Designing a minibinder for a bacterial CHRD domain-containing protein

The target was a bacterial CHRD domain-containing protein.

Target sequence: MKRSVKTCLFGLGATLALTFAPVPARAASKNFIALLNGGQETPPTTSDALGVGFFTFDTKTNQLCYRISFTSLQGGRPDTAAHIHGPAAPGVSAAILVTIPETGQAKNNCVTPDATTLKTLKKALLKGMTYANIHSANFPGGEIRGQILPMK

Starting binder sequence: MSRSHRRFIRRLRREIRRYRRRISRRDSEEADILADVLDEFLEQLDDIDFDDEEDLDEYIDTIDDFYRRLRRQLRRVLRSR

In silico complex, binder last:
């Protein structure tokens, strides 16, 4: 009887590769959008600046990706910081959950959020209870803000 | 999305594309910045999909307000040299 030869052909390597080859990133990714202006800040600012944000969050890897573009800030001043804050409804101020490290008129990168804020961030993002904002020297508390809203 | 919302979004996208072409003819840092914002805003309008119809109505108002403010900046730049 040559049954032992079939057992050797199903070595651990081939079986393991098949069980771990799903497409988790696509099934786990969530998309979000934001429109930023001064009127959404707390307190509202007189800035005419506007911003547009796209965000993705992969619930399996916990990677957050963002793409933010904005018009010239008041007085042509550079941005000094950008963040995601939460949990907060419109008009409510909240703690920093994510720091967006890039400076400049367009921000396009991915980060893995800090483990200490991750649980709060995931819950708040999915409920539309986060906001993105951009700071400047003229508005150290934030110049423009927009709620980050989940899409399908 | 309601038929009126789809018509509003289609009209808005057409106006944005028209401004995008006009702003491309300008050779300034402000025009380049506005072009980037227009491109991102147009992409957002292409991808709009909300689970809640009531939230969609509120978001349409946000889009309309955002566009009116953006259009003001575009008109200023297109009037200047």

The structures and binding effects described here were computed, and however plausible they look, none was measured.

Round 1 put asparagine in place of Asp47, in the binder's second helix, and predicted affinity decreased. The aspartate had only grazed the target's Phe54 and Met151, whereas the uncharged asparagine rested against Met151. Elsewhere, binder Gln73 gained a hydrogen bond to target Thr71, but binder Val37 lost touch with Thr71 and binder Tyr59 with target Leu35. Those losses may have outweighed the gains.

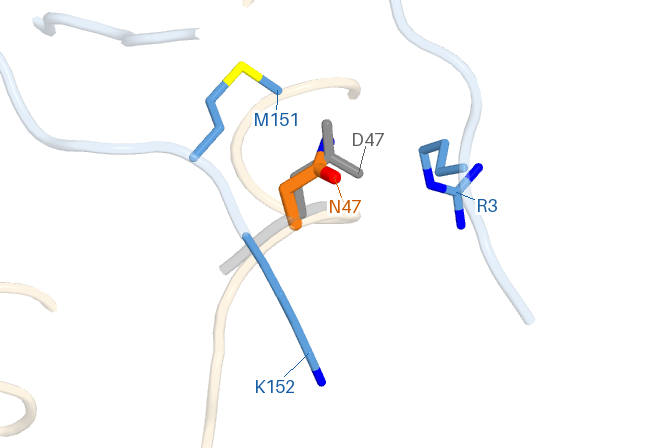
Asparagine (orange) in place of Asp47 (gray, overlaid), with the target's Met151 and Lys152 in blue. Here and below, any dashes link polar atoms that lie close in one sampled model; the text follows the consensus of the predictions, so the two can differ.

Round 2 tried phenylalanine in place of Glu40, in the same helix, and gave a poorer predicted binder. The glutamate had lain against target Val52 and formed a salt bridge with target Arg67. The ring could not pair with that charge, and it met the target's Ile33, Leu35 and Val52 with the binder docked differently. This new hydrophobic packing apparently did not make up for the original arrangement.

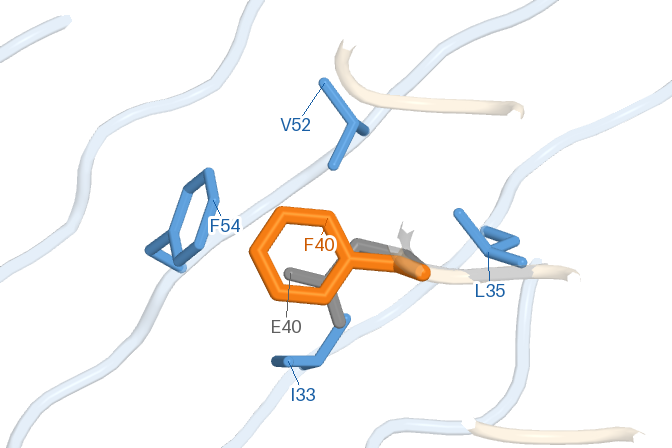
Phenylalanine in place of Glu40, old binder overlaid, with target Ile33, Leu35, Val52 and Phe54.

Round 3 placed valine at Ile48, in the loop between the binder's second and third helices, and predicted affinity increased. The isoleucine had just brushed target Met151, and the valine, one carbon smaller, had no lasting contact. The gains came elsewhere: binder Glu40 reached target Phe54, and binder Asp51 formed a salt bridge with target Lys152. The smaller residue may have let the loop settle more comfortably. The Val48 variant became the best design so far.

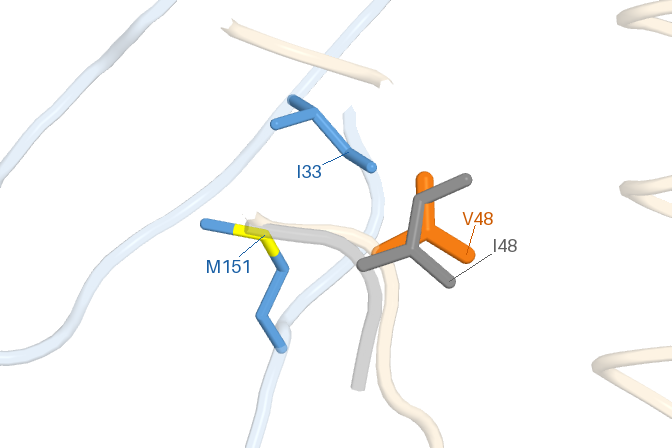
Valine in place of Ile48, with target Ile33 and Met151.

Round 4 returned to phenylalanine in place of Glu40, now alongside Val48, and the result was far inferior by the score. In the best design so far, the glutamate touched the target's Val52, Phe54 and Arg67, pairing with the arginine's charge. The phenylalanine reached only target Ile33 and Val52, and the binder again shifted. On both backgrounds, the ring seemed unable to support the original binding mode.

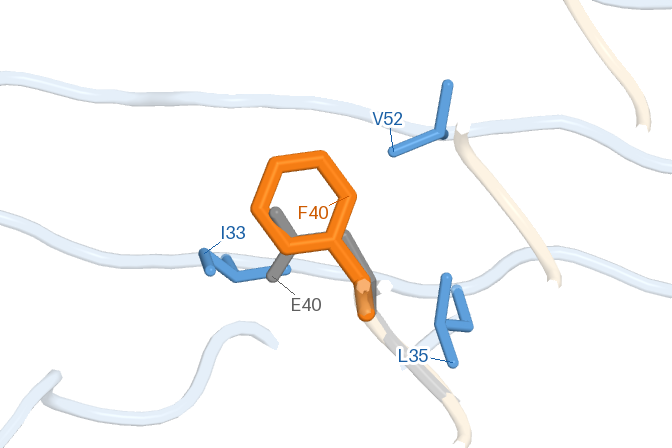
Phenylalanine in place of Glu40, old binder overlaid, with target Ile33, Leu35 and Val52.

In round 5, glutamine in place of Phe66, in the binder's third helix, was predicted to be severely damaging. The phenylalanine had covered a nonpolar patch on the target's strands, made of Leu35, Leu50, Gly51 and Val52. Glycine has no side chain, so it can leave room for a flat ring. The polar glutamine ended up, in a different pose, against target Ile33 and Leu149, hydrogen bonded to the backbone of Leu149 and Pro150. This suggested that the ring had been an anchor.

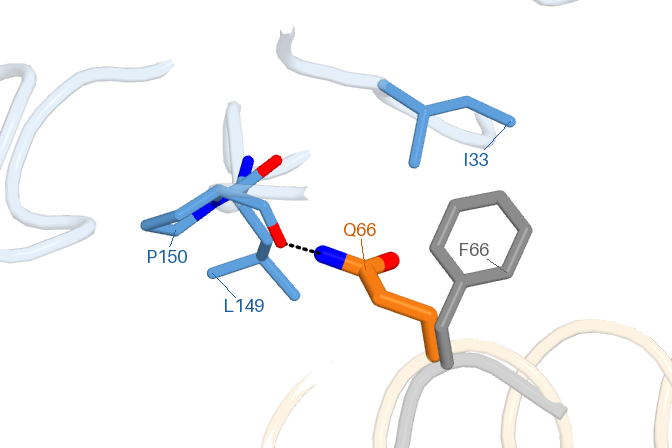
Glutamine in place of Phe66, old binder overlaid, with target Ile33, Leu149 and Pro150.

Round 6 substituted isoleucine for Tyr59, also in the third helix, and predicted affinity fell sharply. The tyrosine had spanned the target's Ile33, Leu35 and Leu149, while the shorter, branched isoleucine touched only Met151. Binder Ile63 and Arg69 picked up contacts with target Leu35 and Asn37, respectively, but binder Gln44 lost its hydrogen bond to the backbone of target Ala34. The site probably needed the reach and breadth of a ring as well as hydrophobicity.

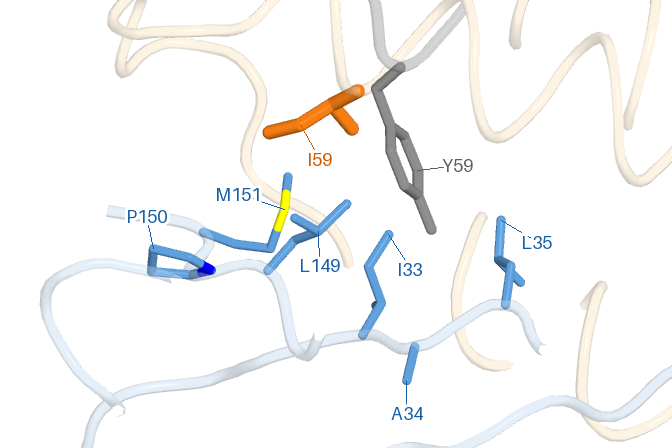
Isoleucine in place of Tyr59, with target Ile33, Leu35, Leu149 and Met151.

Tryptophan in place of Phe50, in the binder's loop, was predicted to impair binding in round 7. The phenylalanine had leaned on target Leu149, but the larger ring found no stable partner. Binder Gln44 also moved its backbone hydrogen bond from target Ala34 to Gly53 and lost contact with target Leu35. Tryptophan may have been too bulky to sit where phenylalanine did.

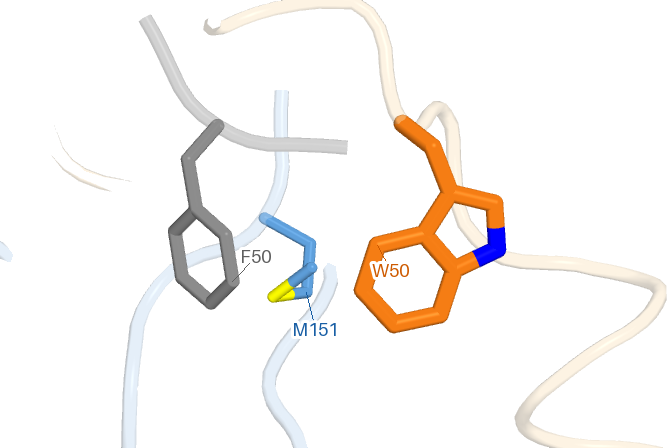
Tryptophan in place of Phe50, old binder overlaid, with target Met151.

Round 8 tested methionine in place of the binder's Phe66 and produced a much poorer predicted binder. The pose changed, and the methionine only skimmed target Leu35 and Asn37, leaving the ring's contacts with Leu50, Gly51 and Val52 unmade. Since methionine is hydrophobic too, the patch seemed to call for a particular shape, which a flexible chain did not supply.

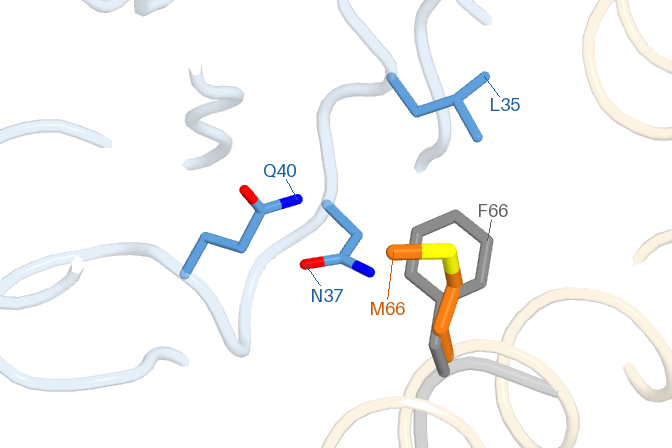
Methionine in place of Phe66, old binder overlaid, with target Leu35, Asn37 and Gln40.

With aspartate in place of Leu70 in round 9, the design was far inferior by the score. The leucine, one turn beyond Phe66 on the binder's third helix, had rested against target Leu50. The variant could not be placed on the target with confidence, so its contacts could not be read. A likely cause was the cost of putting a charge against a nonpolar surface, and aspartate is also a weak helix former.

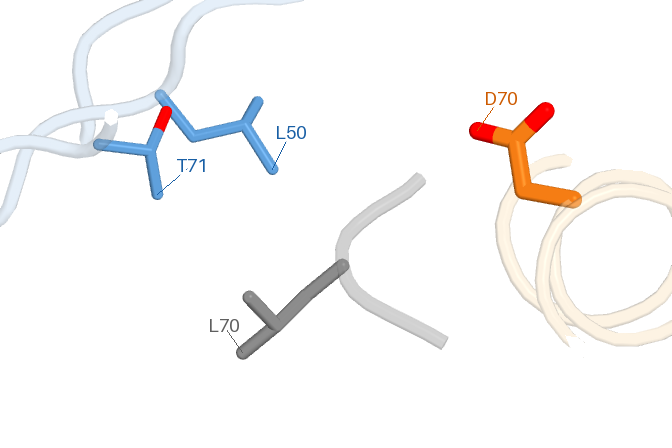
Aspartate in place of Leu70, laid onto the earlier pose, with target Leu50 and Thr71.

Round 10 introduced tyrosine in place of the binder's Glu40, which was predicted to be tolerated, with about the same score. The binder adopted another pose, in which the tyrosine lay against target Ile33, Phe54 and Met151, giving up Val52 and the salt bridge to Arg67. That salt bridge was therefore dispensable when the binder docked another way, though the contacts did not explain why tyrosine fared better than phenylalanine. The best design so far kept its glutamate.

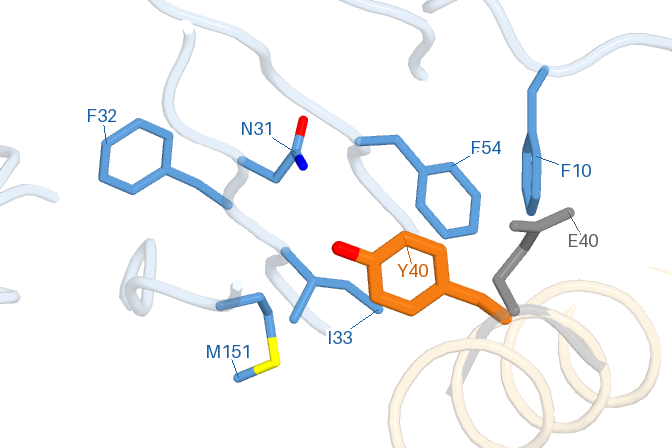
Tyrosine in place of Glu40, old binder overlaid, with target Ile33, Phe54 and Met151.

In round 11, aspartate took the place of the binder's Ile33, in the second helix, and predicted affinity decreased. Both side chains touched Thr71 in a target loop, and binder Glu29 gained a salt bridge to target Arg77. Farther along the helix, however, Glu40 and Glu43 left target Phe54, and Gln44 left target Leu35. A short, charged side chain may have propped the helix against the target less well than isoleucine.

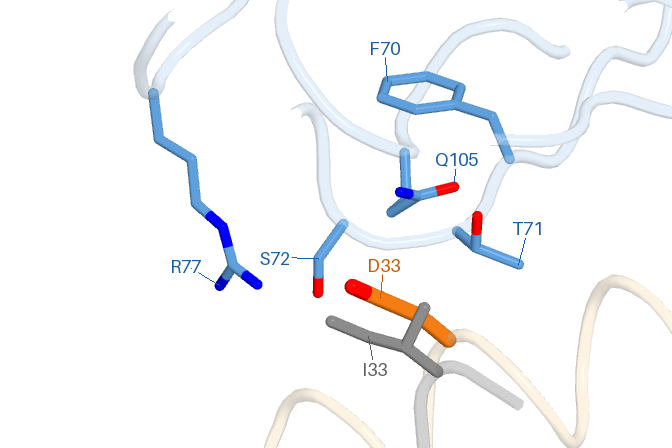
Aspartate in place of binder Ile33, with target Thr71, Arg77 and Gln105.

Histidine in place of the binder's Glu40, in round 12, was predicted to impair binding greatly. It fitted against the target's Val52, Gly53, Arg67, Ile68 and Ser69, and formed hydrogen bonds to Ser69 and the Val52 backbone. The salt bridge was gone, and unlike tyrosine, histidine brought no alternative pose. Within this pose, the charge pair with Arg67 may have been worth more than all the added contacts.

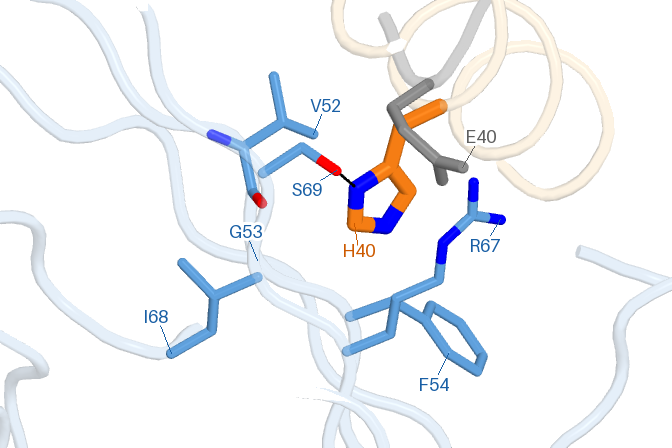
Histidine in place of Glu40, with target Val52, Gly53, Arg67, Ile68 and Ser69.

Round 13 put tyrosine in place of Asp49, in the binder's loop, making a poorer predicted binder. The aspartate residue had both touched target Lys152 and shared a backbone-to-backbone hydrogen bond with it. Tyrosine kept the touch but lost the bond, and binder Gln44 again switched from the backbone of target Ala34 to that of Gly53. A side chain can influence a backbone bond by shaping its loop, which aspartate may have done here while also complementing the lysine's charge.

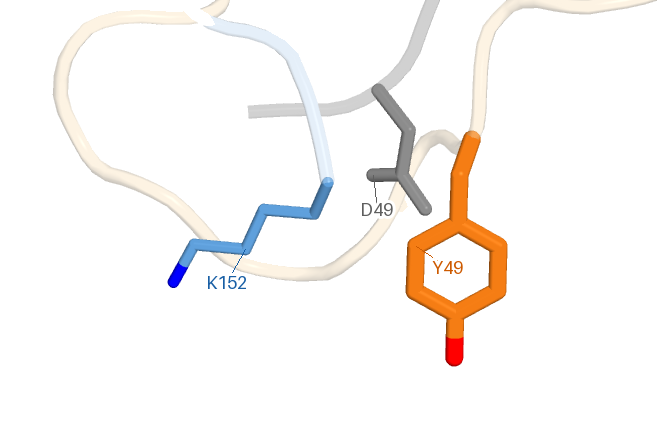
Tyrosine in place of Asp49, with target Lys152.

In round 14, glutamine in place of Leu42, in the binder's second helix, was predicted to be damaging. Neither residue had a lasting contact with the target, yet the binder's Glu40, Glu43 and Gln44 all lost touch with target Phe54, while its Leu34 reached target Thr71. The effect was presumably indirect. The leucine may have supported the binder's own helix packing in a way that a polar residue could not.

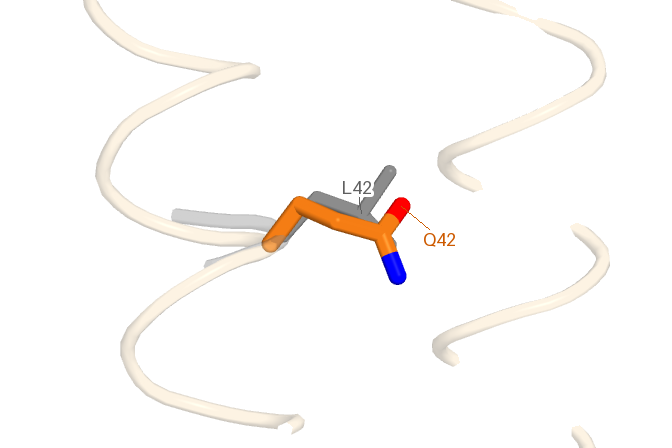
Glutamine in place of Leu42, with no target residue near enough to draw.

Round 15 tried histidine in place of Asp46, one turn farther along that helix, and predicted affinity was essentially unchanged. Neither side chain engaged the target consistently. Binder Glu40 lost its contact with target Phe54, and binder Asp51 its salt bridge to target Lys152. Both had appeared with Val48, so their loss without penalty cast doubt on them as the explanation for that gain. The change was not kept.

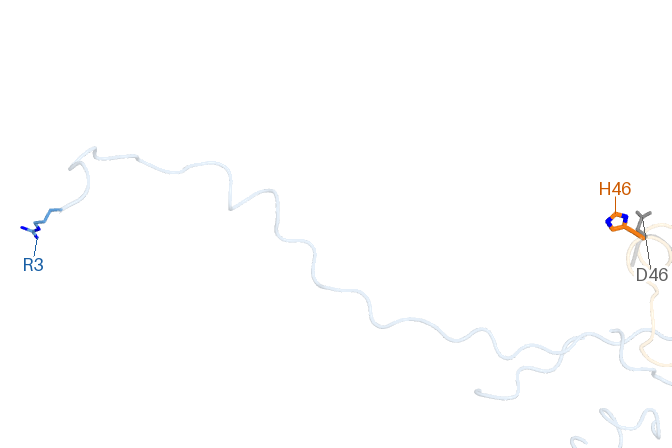
Histidine in place of Asp46, with target Arg3.

Round 16 used tyrosine in place of the binder's Phe66, and predicted affinity dropped steeply. Although it added only a hydroxyl, the binder moved. The ring kept target Leu35 and Leu50 but exchanged Gly51 and Val52 for Leu36 and Asn37. The original site probably had neither room nor a polar partner for the hydroxyl. Together with glutamine and methionine, this pointed to a close fit for phenylalanine itself.

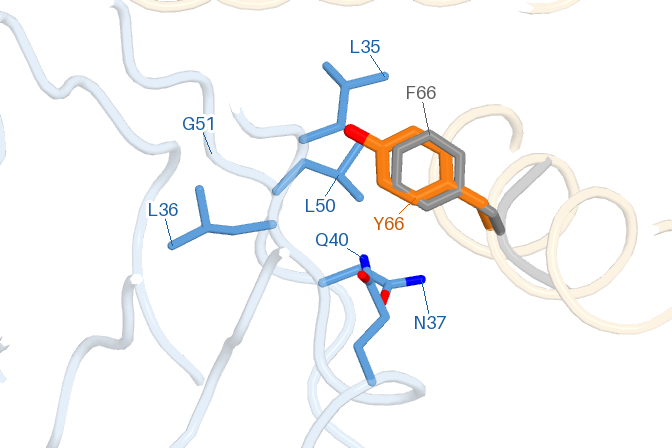
Tyrosine in place of Phe66, old binder overlaid, with target Leu35, Leu36, Asn37, Leu50 and Gly51.

Proline in place of the binder's Phe50, in round 17, was far inferior by the score. Like tryptophan, it failed to keep the contact with target Leu149. The neighboring binder Asp51 also lost all contact with target Lys152. Proline restricts the backbone, so it may have bent the loop out of position as well as removing the ring, which would account for the heavier penalty.

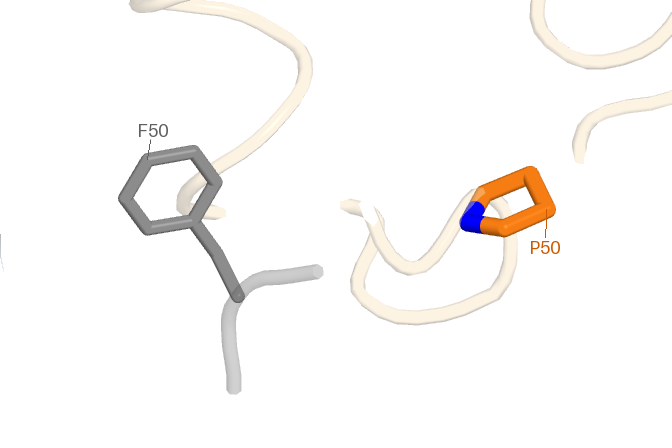
Proline in place of Phe50, old binder overlaid, with no target residue near enough to draw.

Round 18 placed alanine at Glu43, in the binder's second helix, and was predicted to improve binding. The glutamate had touched target Phe54 and formed a salt bridge with target Arg67, whereas alanine made no lasting contact. Binder Val48 and Phe50 now both reached target Ile33. Binder Gln44 left target Leu35 and Phe54 but bonded to the backbones of both Ala34 and Gly53. With Glu40 already paired to Arg67, a second acid may have been redundant, and the small, helix-favoring alanine may have let the loop draw closer. This change was kept.

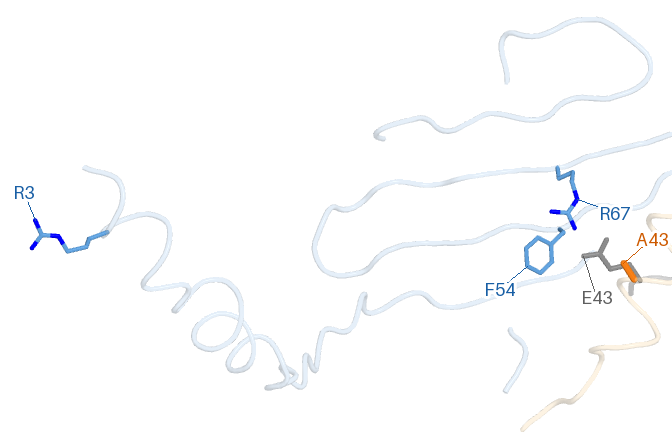
Alanine in place of Glu43, with target Phe54 and Arg67.

The best design overall carried valine in place of Ile48 and alanine in place of Glu43. It was far superior to the starting binder by the score, and its interface was predicted with confidence.

Final binder sequence: MSRSHRRFIRRLRREIRRYRRRISRRDSEEADILADVLDEFLAQLDDVDFDDEEDLDEYIDTIDDFYRRLRRQLRRVLRSR

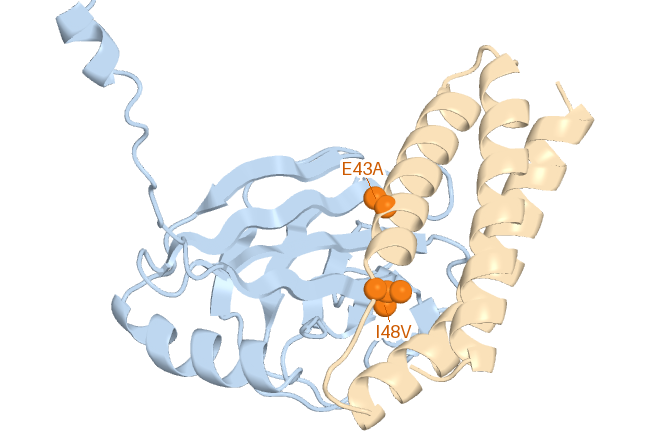
The final complex, with the target pale blue, the binder pale orange, and Ala43 and Val48 as orange spheres.

For this target, the predictions favor a binder that covers the nonpolar face of its strands with well-fitted side chains. That means phenylalanine at binder position 66 over target Leu35, Leu50, Gly51 and Val52, leucine at 70 against target Leu50, and tyrosine at 59 across target Ile33, Leu35 and Leu149. In the binder's loop, they favor phenylalanine at 50 near target Leu149 and aspartate at 49 beside target Lys152. In the second helix, they favor isoleucine at 33 against target Thr71 and glutamate at 40 facing target Arg67, with tyrosine an even trade in another pose. Binder Gln44 supplies hydrogen bonds to the target's backbone, though it was never varied.

The predictions also favor smaller residues at binder positions 43 and 48, and keeping Leu42 and Asp47. They argue against aspartate at the hydrophobic positions 33 and 70, phenylalanine or histidine at 40, tryptophan or proline in place of Phe50, and even close substitutes for Phe66. An added contact or salt bridge was no guarantee of higher predicted affinity, and both retained changes made a side chain smaller.